# Side-chain substitutions in a nanobody against an AbiEi antitoxin

The target is the AbiEi antitoxin, a transcriptional regulator of a type IV toxin–antitoxin system from Candidatus Aquiluna sp. UB-MaderosW2red.

Target sequence: MDSIVQKIRRSVARQSSDVVLRKDMLRFGSSARVDVALAQLVDIGSLIRIGRGVYAKTRKTASGDVVLEGSFWALSREALSKLGVEYEVHPLIRAWEAGETDQIPMRLIVKTATRVSRKMSVGQIGIEYVSKF

Starting nanobody, numbered sequentially along the chain: EVQLVESGGGLVQTGDSLRLSCAASGSLLFLLGMAWFRQAPGKQRELVARVLDSGKAVYADFAKVRFTISRDTAKQTVYLQMSSLRPEDTAVYYCAVPTFGGTYWGQGTQVTVSS

The two are predicted to dock like this:
């Protein structure tokens, strides 16, 4: 019989997305047991928690460093989409990505129609939610 | 703490090629990608190329044909391959990583192109 950790690990390995939602893992066991399993995957460097119920795939390098499989910005947008949050990217970030400005964006800002209470961050780096640009 | 170290600069002749490297250390999370800037004597620092978090490369007009930006995410390293170098490419080349609240800059590497 597979443990909950093994079931989650297999599910994560099969999905193409680098974003792992806690709610999707609840099909494998109780809330408490799923939380323990997710914490174990964080401890071994397979996942990093970026917000409440939101994890990202990680890997260990040969030197033992834990690195993201994707960028925090891309993972955060993917998480918002998976959570059903409609958002709009700040014009300065869009201009930077299009090569229309040499000014490097200082903040990761999205506009949402509804208030979003879920903090998403890694270290000092986080997503800001605004109602207007 | 993030540190950026550029290397690969030097004195070369018109028509030569150089490959610049920028190695990032520390817990580096590529937010918006990585970029190369350059600053010639008496001029303002200007963007040369950027590689976005998606892997897409975006170039300044002067760099589109002769320069290629690439990255190795496993090594946390970005490269600038420069070909058909000209005296006007003489500058200090800086690696940059945009982050929340600021940009990390390397110390720069000198590229000098003689005629």
């Amino acid at each position: 019989m597979d443990s909950i950790v093994q079931k989650i690990r297999r599910s994560v390995a099969r999905q193409s997305s680098d974003v792992v939602l806690r709610k999707d893992m609840l099909r494998f066991g109780s809330s408490a047991r799923v939380d323990v399993a997710l914490a174990q995957l964080v401890d071994i460097g397979s996942l990093i928690r970026i917000g409440r119920g939101v994890y990202a795939k990680t890997r260990k390098t040969a030197s033992g460093d834990v690195v993201l499989e994707g960028s925090f910005w891309a993972l955060s947008r993917e998480a918002l989409s998976k959570l059903g949050v409609e958002y709009e990217v700040h014009p300065l970030i869009r201009a930077w990505e299009a090569g229309e400005t040499d000014q490097i964006p200082m903040r990761l800002i999205v506009k949402t129609a509804t208030r979003v209470s879920r903090k998403m961050s890694v270290g000092q780096i986080g997503i800001e939610y605004v109602s207007k640009f | 703490e993030v540190q950026l170290v550029e290397s690969g600069g030097g004195l070369v002749q018109t028509g030569d090629s150089l490959r610049l490297s920028c190695a990032a250390s520390g817990s580096l999370l590529f937010l918006l990608g990585m970029a190369w800037f350059r600053q010639a004597p008496g001029k303002q620092r200007e963007l040369v190329a950027r590689v976005l978090d998606s892997g897409k490369a975006v170039y300044a007009d002067f760099a589109k044909v002769r320069f290629t930006i690439s990255r190795d995410t496993a090594k946390q390293t970005v490269y600038l391959q420069m070909s058909s170098l000209r005296p006007e490419d003489t500058a200090v080349y800086y690696c940059a990583v945009p982050t929340f609240g600021g940009t990390y800059w390397g110390q720069g590497t000198q590229v000098t192109v003689s005629s």

All structures and binding outcomes below are computed predictions, not measurements.

## Round 1: R50W

R50W exchanges a charged residue in the binder's CDR2 for a large aromatic one. The starting design has no reliable placement on the target, so R50 has no assignable partners. The substitution is flagged as probably looser in predicted binding than the running best. The variant also lacks a reliable placement, leaving the result unexplained.

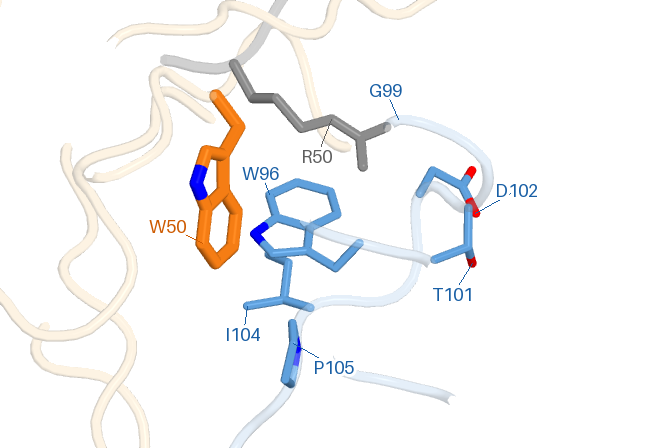
R50W near target W96, D102 and I104, with the old side chain gray, the new one orange and target residues blue. Here and below, any dashes link polar atoms that lie close in one sampled model; some don't hold up in repeat predictions, and the text doesn't count them.

## Round 2: D53Y and F100Y

Tyrosine replaces both D53 in CDR2 and F100 in CDR3, neither of which has defined contacts in the starting design. Here the pair lowers predicted binding. The complex remains uncertain, and the effects of the two substitutions cannot be separated.

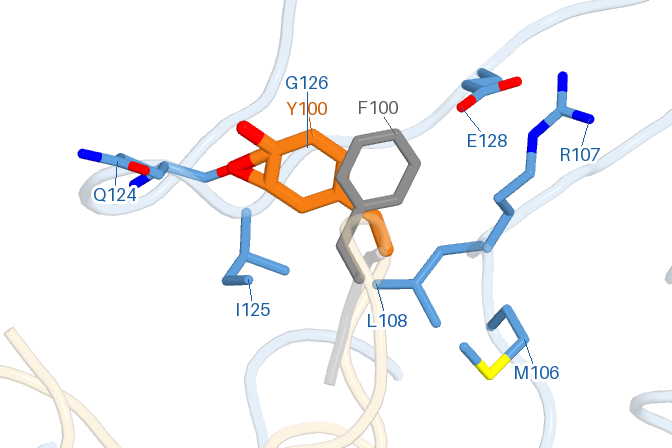
F100Y with target M106, R107, L108 and I125.

## Round 3: D53W

D53W puts an indole ring in place of the same CDR2 carboxylate, whose partners are still unknown. In the model, this seems to hurt binding. No trustworthy pose emerges to show why, and the starting design remains the running best.

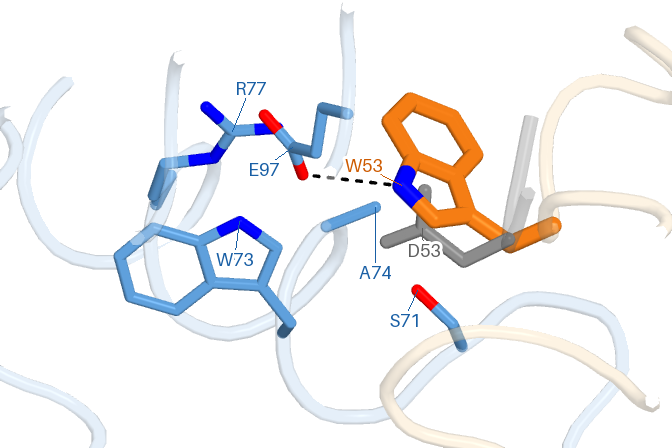
D53W with target S71, A74, R77 and E97.

## Round 4: V58L and P98E

V58L lengthens a hydrophobic side chain in CDR2, while P98E replaces a CDR3 proline with glutamate. Neither original residue has assignable contacts. The predicted outcome is a large gain in binding, and both substitutions are carried forward.

The nanobody now has a defined pose, with its L58 against target A98 and its E98 against target W96 and I104. Removing proline may free CDR3 to fit this nonpolar surface, and leucine may supply extra reach, but neither can be credited alone.

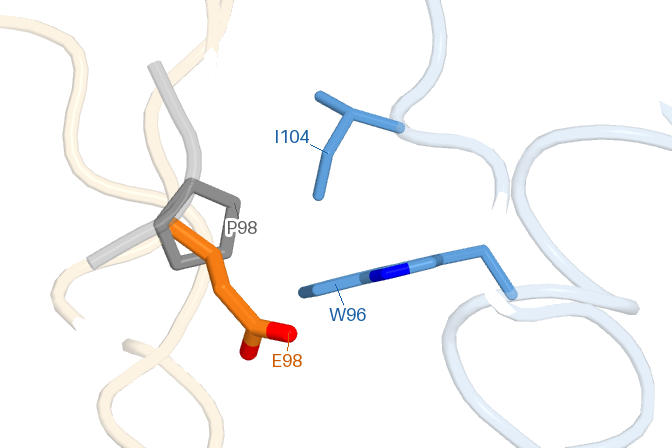
P98E with target W96 and I104, the old binder superimposed on the new pose.

## Round 5: G102R

Consider G102R, which places a long, charged side chain at a CDR3 position with no persistent target contact. It improves predicted binding and joins the running best.

The arginine only grazes target I104. Elsewhere, binder L29 comes to rest against target F72, and binder G101 forms a backbone-to-backbone hydrogen bond with target P105. The benefit is therefore probably indirect, perhaps arising because a less flexible residue steadies the loop.

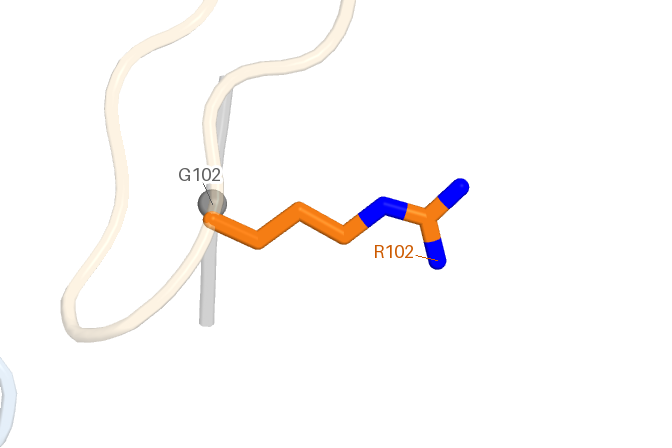
G102R, with no target residue close enough to be drawn.

## Round 6: L31I and F100K

L31I alters a CDR1 residue that lightly brushes target S71 and W73. F100K replaces a ring nestled among target W73, I93, P105, M106, R107 and L108. Predicted affinity following the pair turns out much lower.

The variant loses its defined pose. Lysine is the likelier cause, since it would bring a positive charge into a largely hydrophobic site beside target R107, although the pairing prevents a firm assignment.

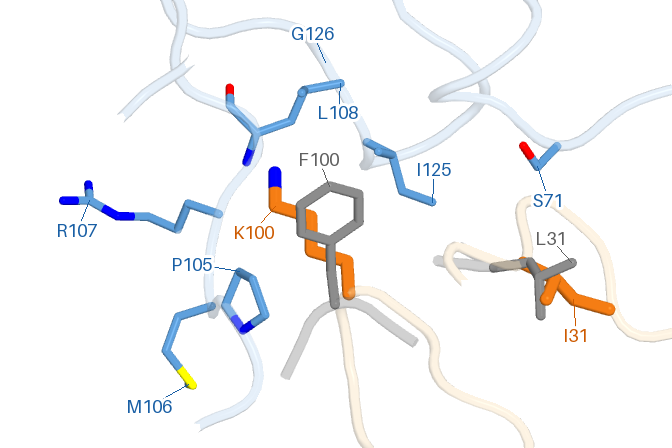
F100K and L31I with target S71, M106, R107 and L108, the variant superimposed on the earlier pose.

## Round 7: S54W and F100H

S54W enlarges a CDR2 residue in marginal contact with target R77, and F100H puts a smaller, more polar ring into the hydrophobic site around target I93 and L108. The pair is flagged as probably looser in modelled binding than the running best.

The tryptophan lies against target R77 and E97. The histidine hydrogen-bonds to the backbone of target M106 and contacts M106, R107, L108 and I125, but lacks the phenylalanine's contacts with W73, I93 and P105. Binder F37 and D53 also gain contacts, with target D102 and S71 respectively. These additions may not repay the lost hydrophobic burial, though the tryptophan could also carry a cost.

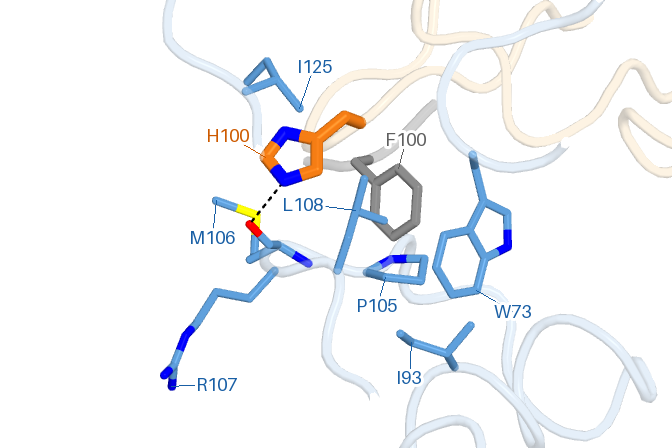
F100H with target W73, I93, P105, M106 and L108.

## Round 8: L31Y and S54L

L31Y and S54L enlarge two binder residues at the edge of the interface, the first just reaching target S71 and W73 and the second target R77. Here the substitutions lower predicted binding.

The tyrosine rests on target S71, and the leucine on target A74 and R77. The contacts do not explain the decline, although nonpolar bulk may earn little on this partly polar rim.

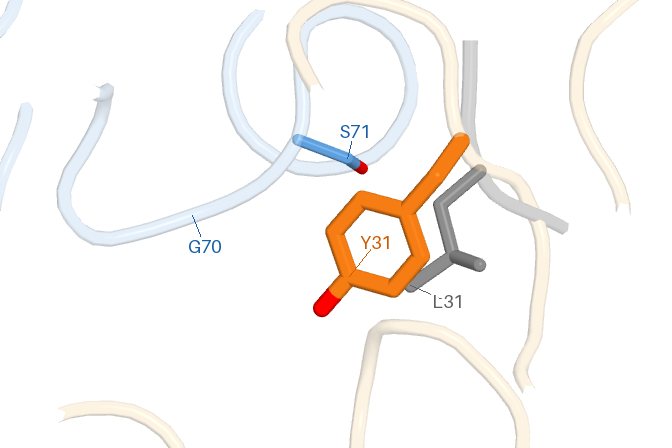
L31Y with target G70 and S71.

## Round 9: F30G and L32I

In CDR1, F30G removes a ring that leans on target I125, while L32I changes the branching of a side chain lying against target W96, I104 and P105. The combination seems to help binding in the model, and both substitutions enter the running best.

The isoleucine keeps the leucine's partners, whereas the glycine scarcely reaches target I125. The ring at position 30 thus appears dispensable. Glycine may let the loop settle, or isoleucine may fit its site more closely, but the contacts do not distinguish these explanations.

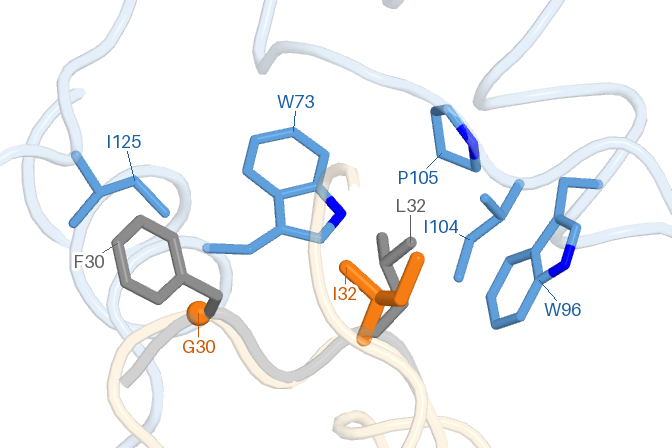
L32I and F30G with target W96, I104, P105 and I125.

## Round 10: K56T and G101F

K56T shortens a CDR2 residue that skims target E97. G101F adds a ring to the CDR3 glycine whose backbone hydrogen-bonds to target P105. The computed outcome is a large loss of binding.

The threonine makes no lasting contact, and the phenylalanine meets target I125 but loses the backbone bond. Also lost are the packing of binder L29 with target F72, that of binder I32 with target I104, and binder D53's hydrogen bond to the target A74 backbone. Such widespread change suggests that the ring displaces the loops, though losing the lysine's charge may contribute.

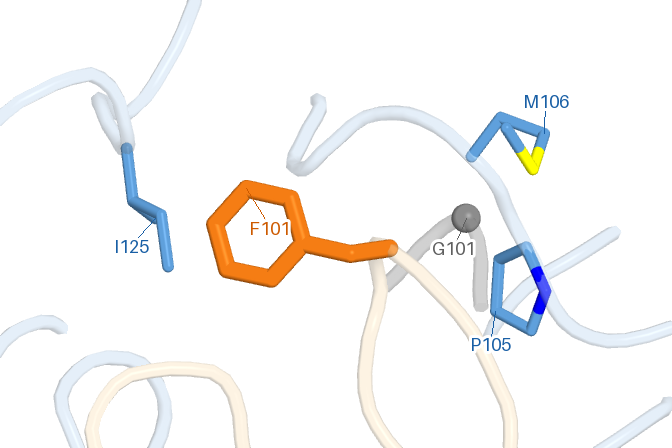
G101F with target P105, M106 and I125.

## Round 11: D53Y

Consider D53Y, now made alone. The binder's aspartate hydrogen-bonds to target S71 and the backbone of A74, and forms a salt bridge with R77, despite the nearby negative charge of E97. The substitution sharply worsens predicted binding.

Tyrosine lies against target G70, S71 and A74 without reproducing those polar bonds. Binder L29 trades target F72 and I125 for L68, and binder F100 loses target I93. A compact carboxylate appears to anchor CDR2 in a way that a ring cannot, consistent with the less informative rounds 2 and 3.

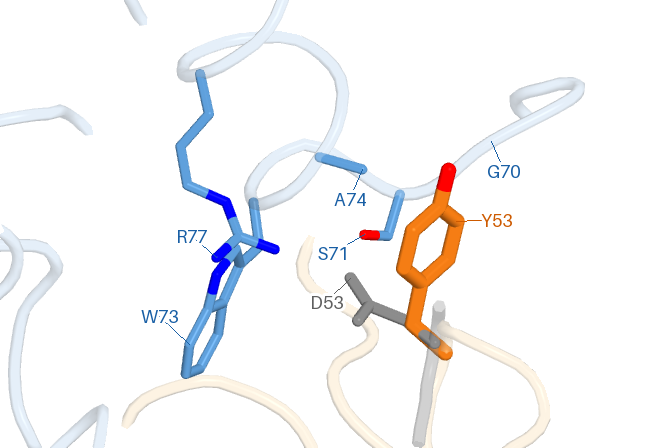
D53Y with target G70, S71, A74 and R77.

## Round 12: R50H and G101T

R50H shortens the CDR2 side chain that rests against target W96, and G101T adds a branched side chain where the binder's backbone bonds to target P105. Modelled affinity following these substitutions turns out far lower.

The variant has no dependable pose. Histidine may fail to reach the tryptophan, and threonine may distort CDR3, but their shares of the loss are unknown.

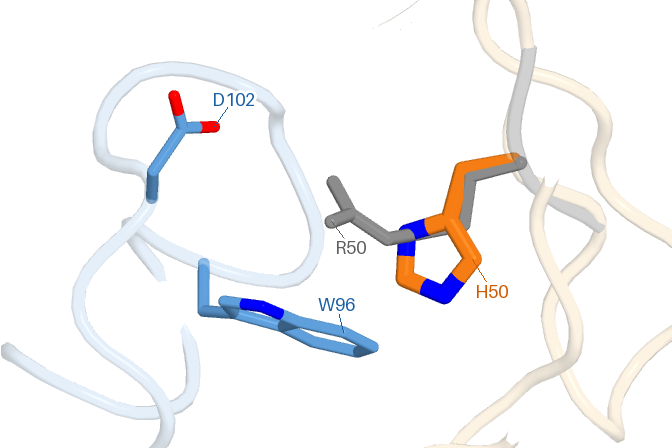
R50H with target W96 and D102, the variant superimposed on the earlier pose.

## Round 13: G101D

G101D alone introduces a short acidic side chain at the binder glycine bonded to target P105. It is flagged as probably much looser in predicted binding than the running best.

The aspartate holds no stable contact, binder F100 loses target I93 and M106, and binder L29 loses target F72. Aromatic, polar and acidic replacements have now all accompanied large predicted losses. This suggests that position 101 needs glycine's small size or backbone freedom to make its hydrogen bond and seat the neighboring ring.

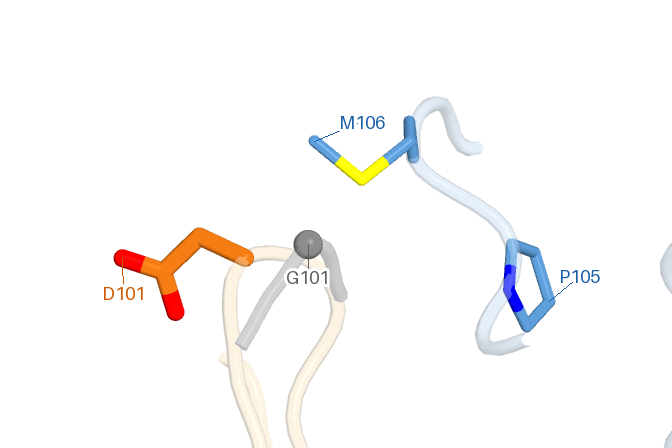
G101D with target P105 and M106.

## Round 14: L31I and E98L

L31I returns at the CDR1 position that brushes target S71 and W73, now with E98L, which removes the charge from the CDR3 residue against target W96 and I104. Here the pair lowers predicted binding.

The isoleucine contacts target S71, the leucine keeps the glutamate's partners, and binder R50 gains hydrogen bonds to the backbone of target W96 and T101. However, binder L29 exchanges target F72 and I125 for L68, and binder I32 loses target I104, so poorer CDR1 seating may outweigh the new bonds. The survival of a pose with L31I also points tentatively to F100K as the main disruption in round 6.

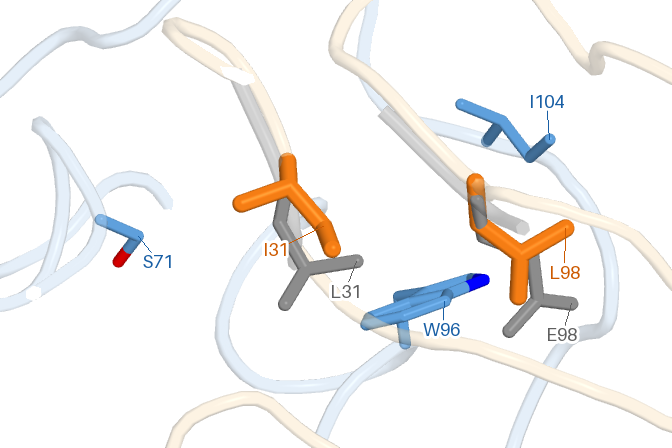
E98L and L31I with target S71, W96 and I104.

## Round 15: I32L and L52N

I32L restores leucine at the CDR1 position against target W96, I104 and P105. L52N makes polar a CDR2 residue that lies along target W96 and E97. Together they seem to hurt binding in the model.

The pose shifts, leaving the leucine against target W73 and W96, while the asparagine contacts W96 and hydrogen-bonds to its backbone. Binder G26 bonds to target D65, and binder L28 and L29 meet target V67. L29 gives up target F72 and I125, including its backbone bond to F72. Because leucine at position 32 earlier made the same contacts as isoleucine, L52N is the likelier source of the shift, though it is not tested alone.

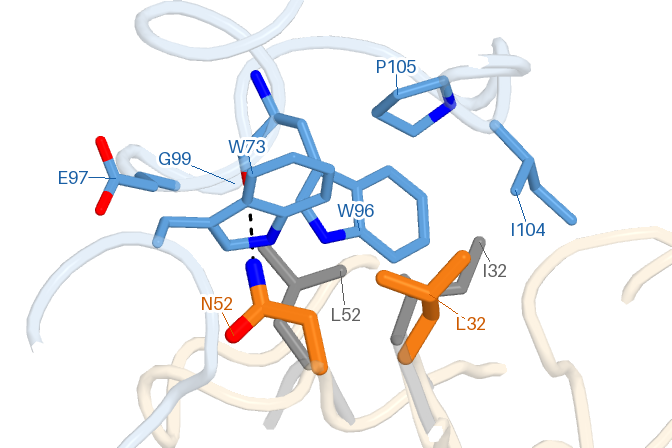
I32L and L52N with target W73, W96, E97 and I104, the old binder superimposed on the new pose.

## The final design and what the target favors

The best design overall comes from round 9 and carries F30G, L32I, V58L, P98E and G102R. It has a confidently modelled interface and is predicted to bind far better than the start.

Final sequence: EVQLVESGGGLVQTGDSLRLSCAASGSLLGLIGMAWFRQAPGKQRELVARVLDSGKALYADFAKVRFTISRDTAKQTVYLQMSSLRPEDTAVYYCAVETFGRTYWGQGTQVTVSS

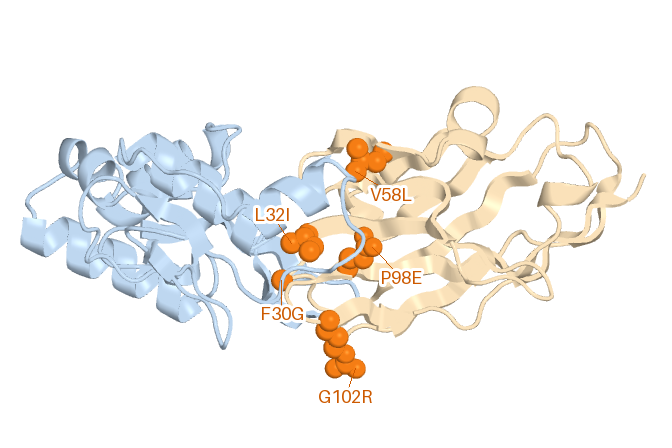
The whole final complex, with the target pale blue, the binder pale orange and side chains that differ from the start as orange spheres.

The predictions favor a hydrophobic center held in place by a few polar bonds. Binder F100 supplies a nonpolar ring to the site formed by target W73, I93, P105 to L108 and I125. Binder L29 provides an aliphatic side chain for target F72, V122 and I125, along with a backbone bond to F72. Around target W96, the favored arrangement has aliphatic I32 and L52 beside the long side chains of R50 and E98, although these preferences rest mostly on paired substitutions.

The clearest preferences are for aspartate at binder position 53, facing target S71, A74 and R77, and glycine at 101, bonded to target P105. Arginine at 102 is favored despite little direct contact. The predictions argue against rings at 53, side chains at 101 and, less firmly, polar residues at 100 or 52 and extra bulk at 31 or 54. New contacts tend not to compensate when binder L29 or F100 loses its established partners.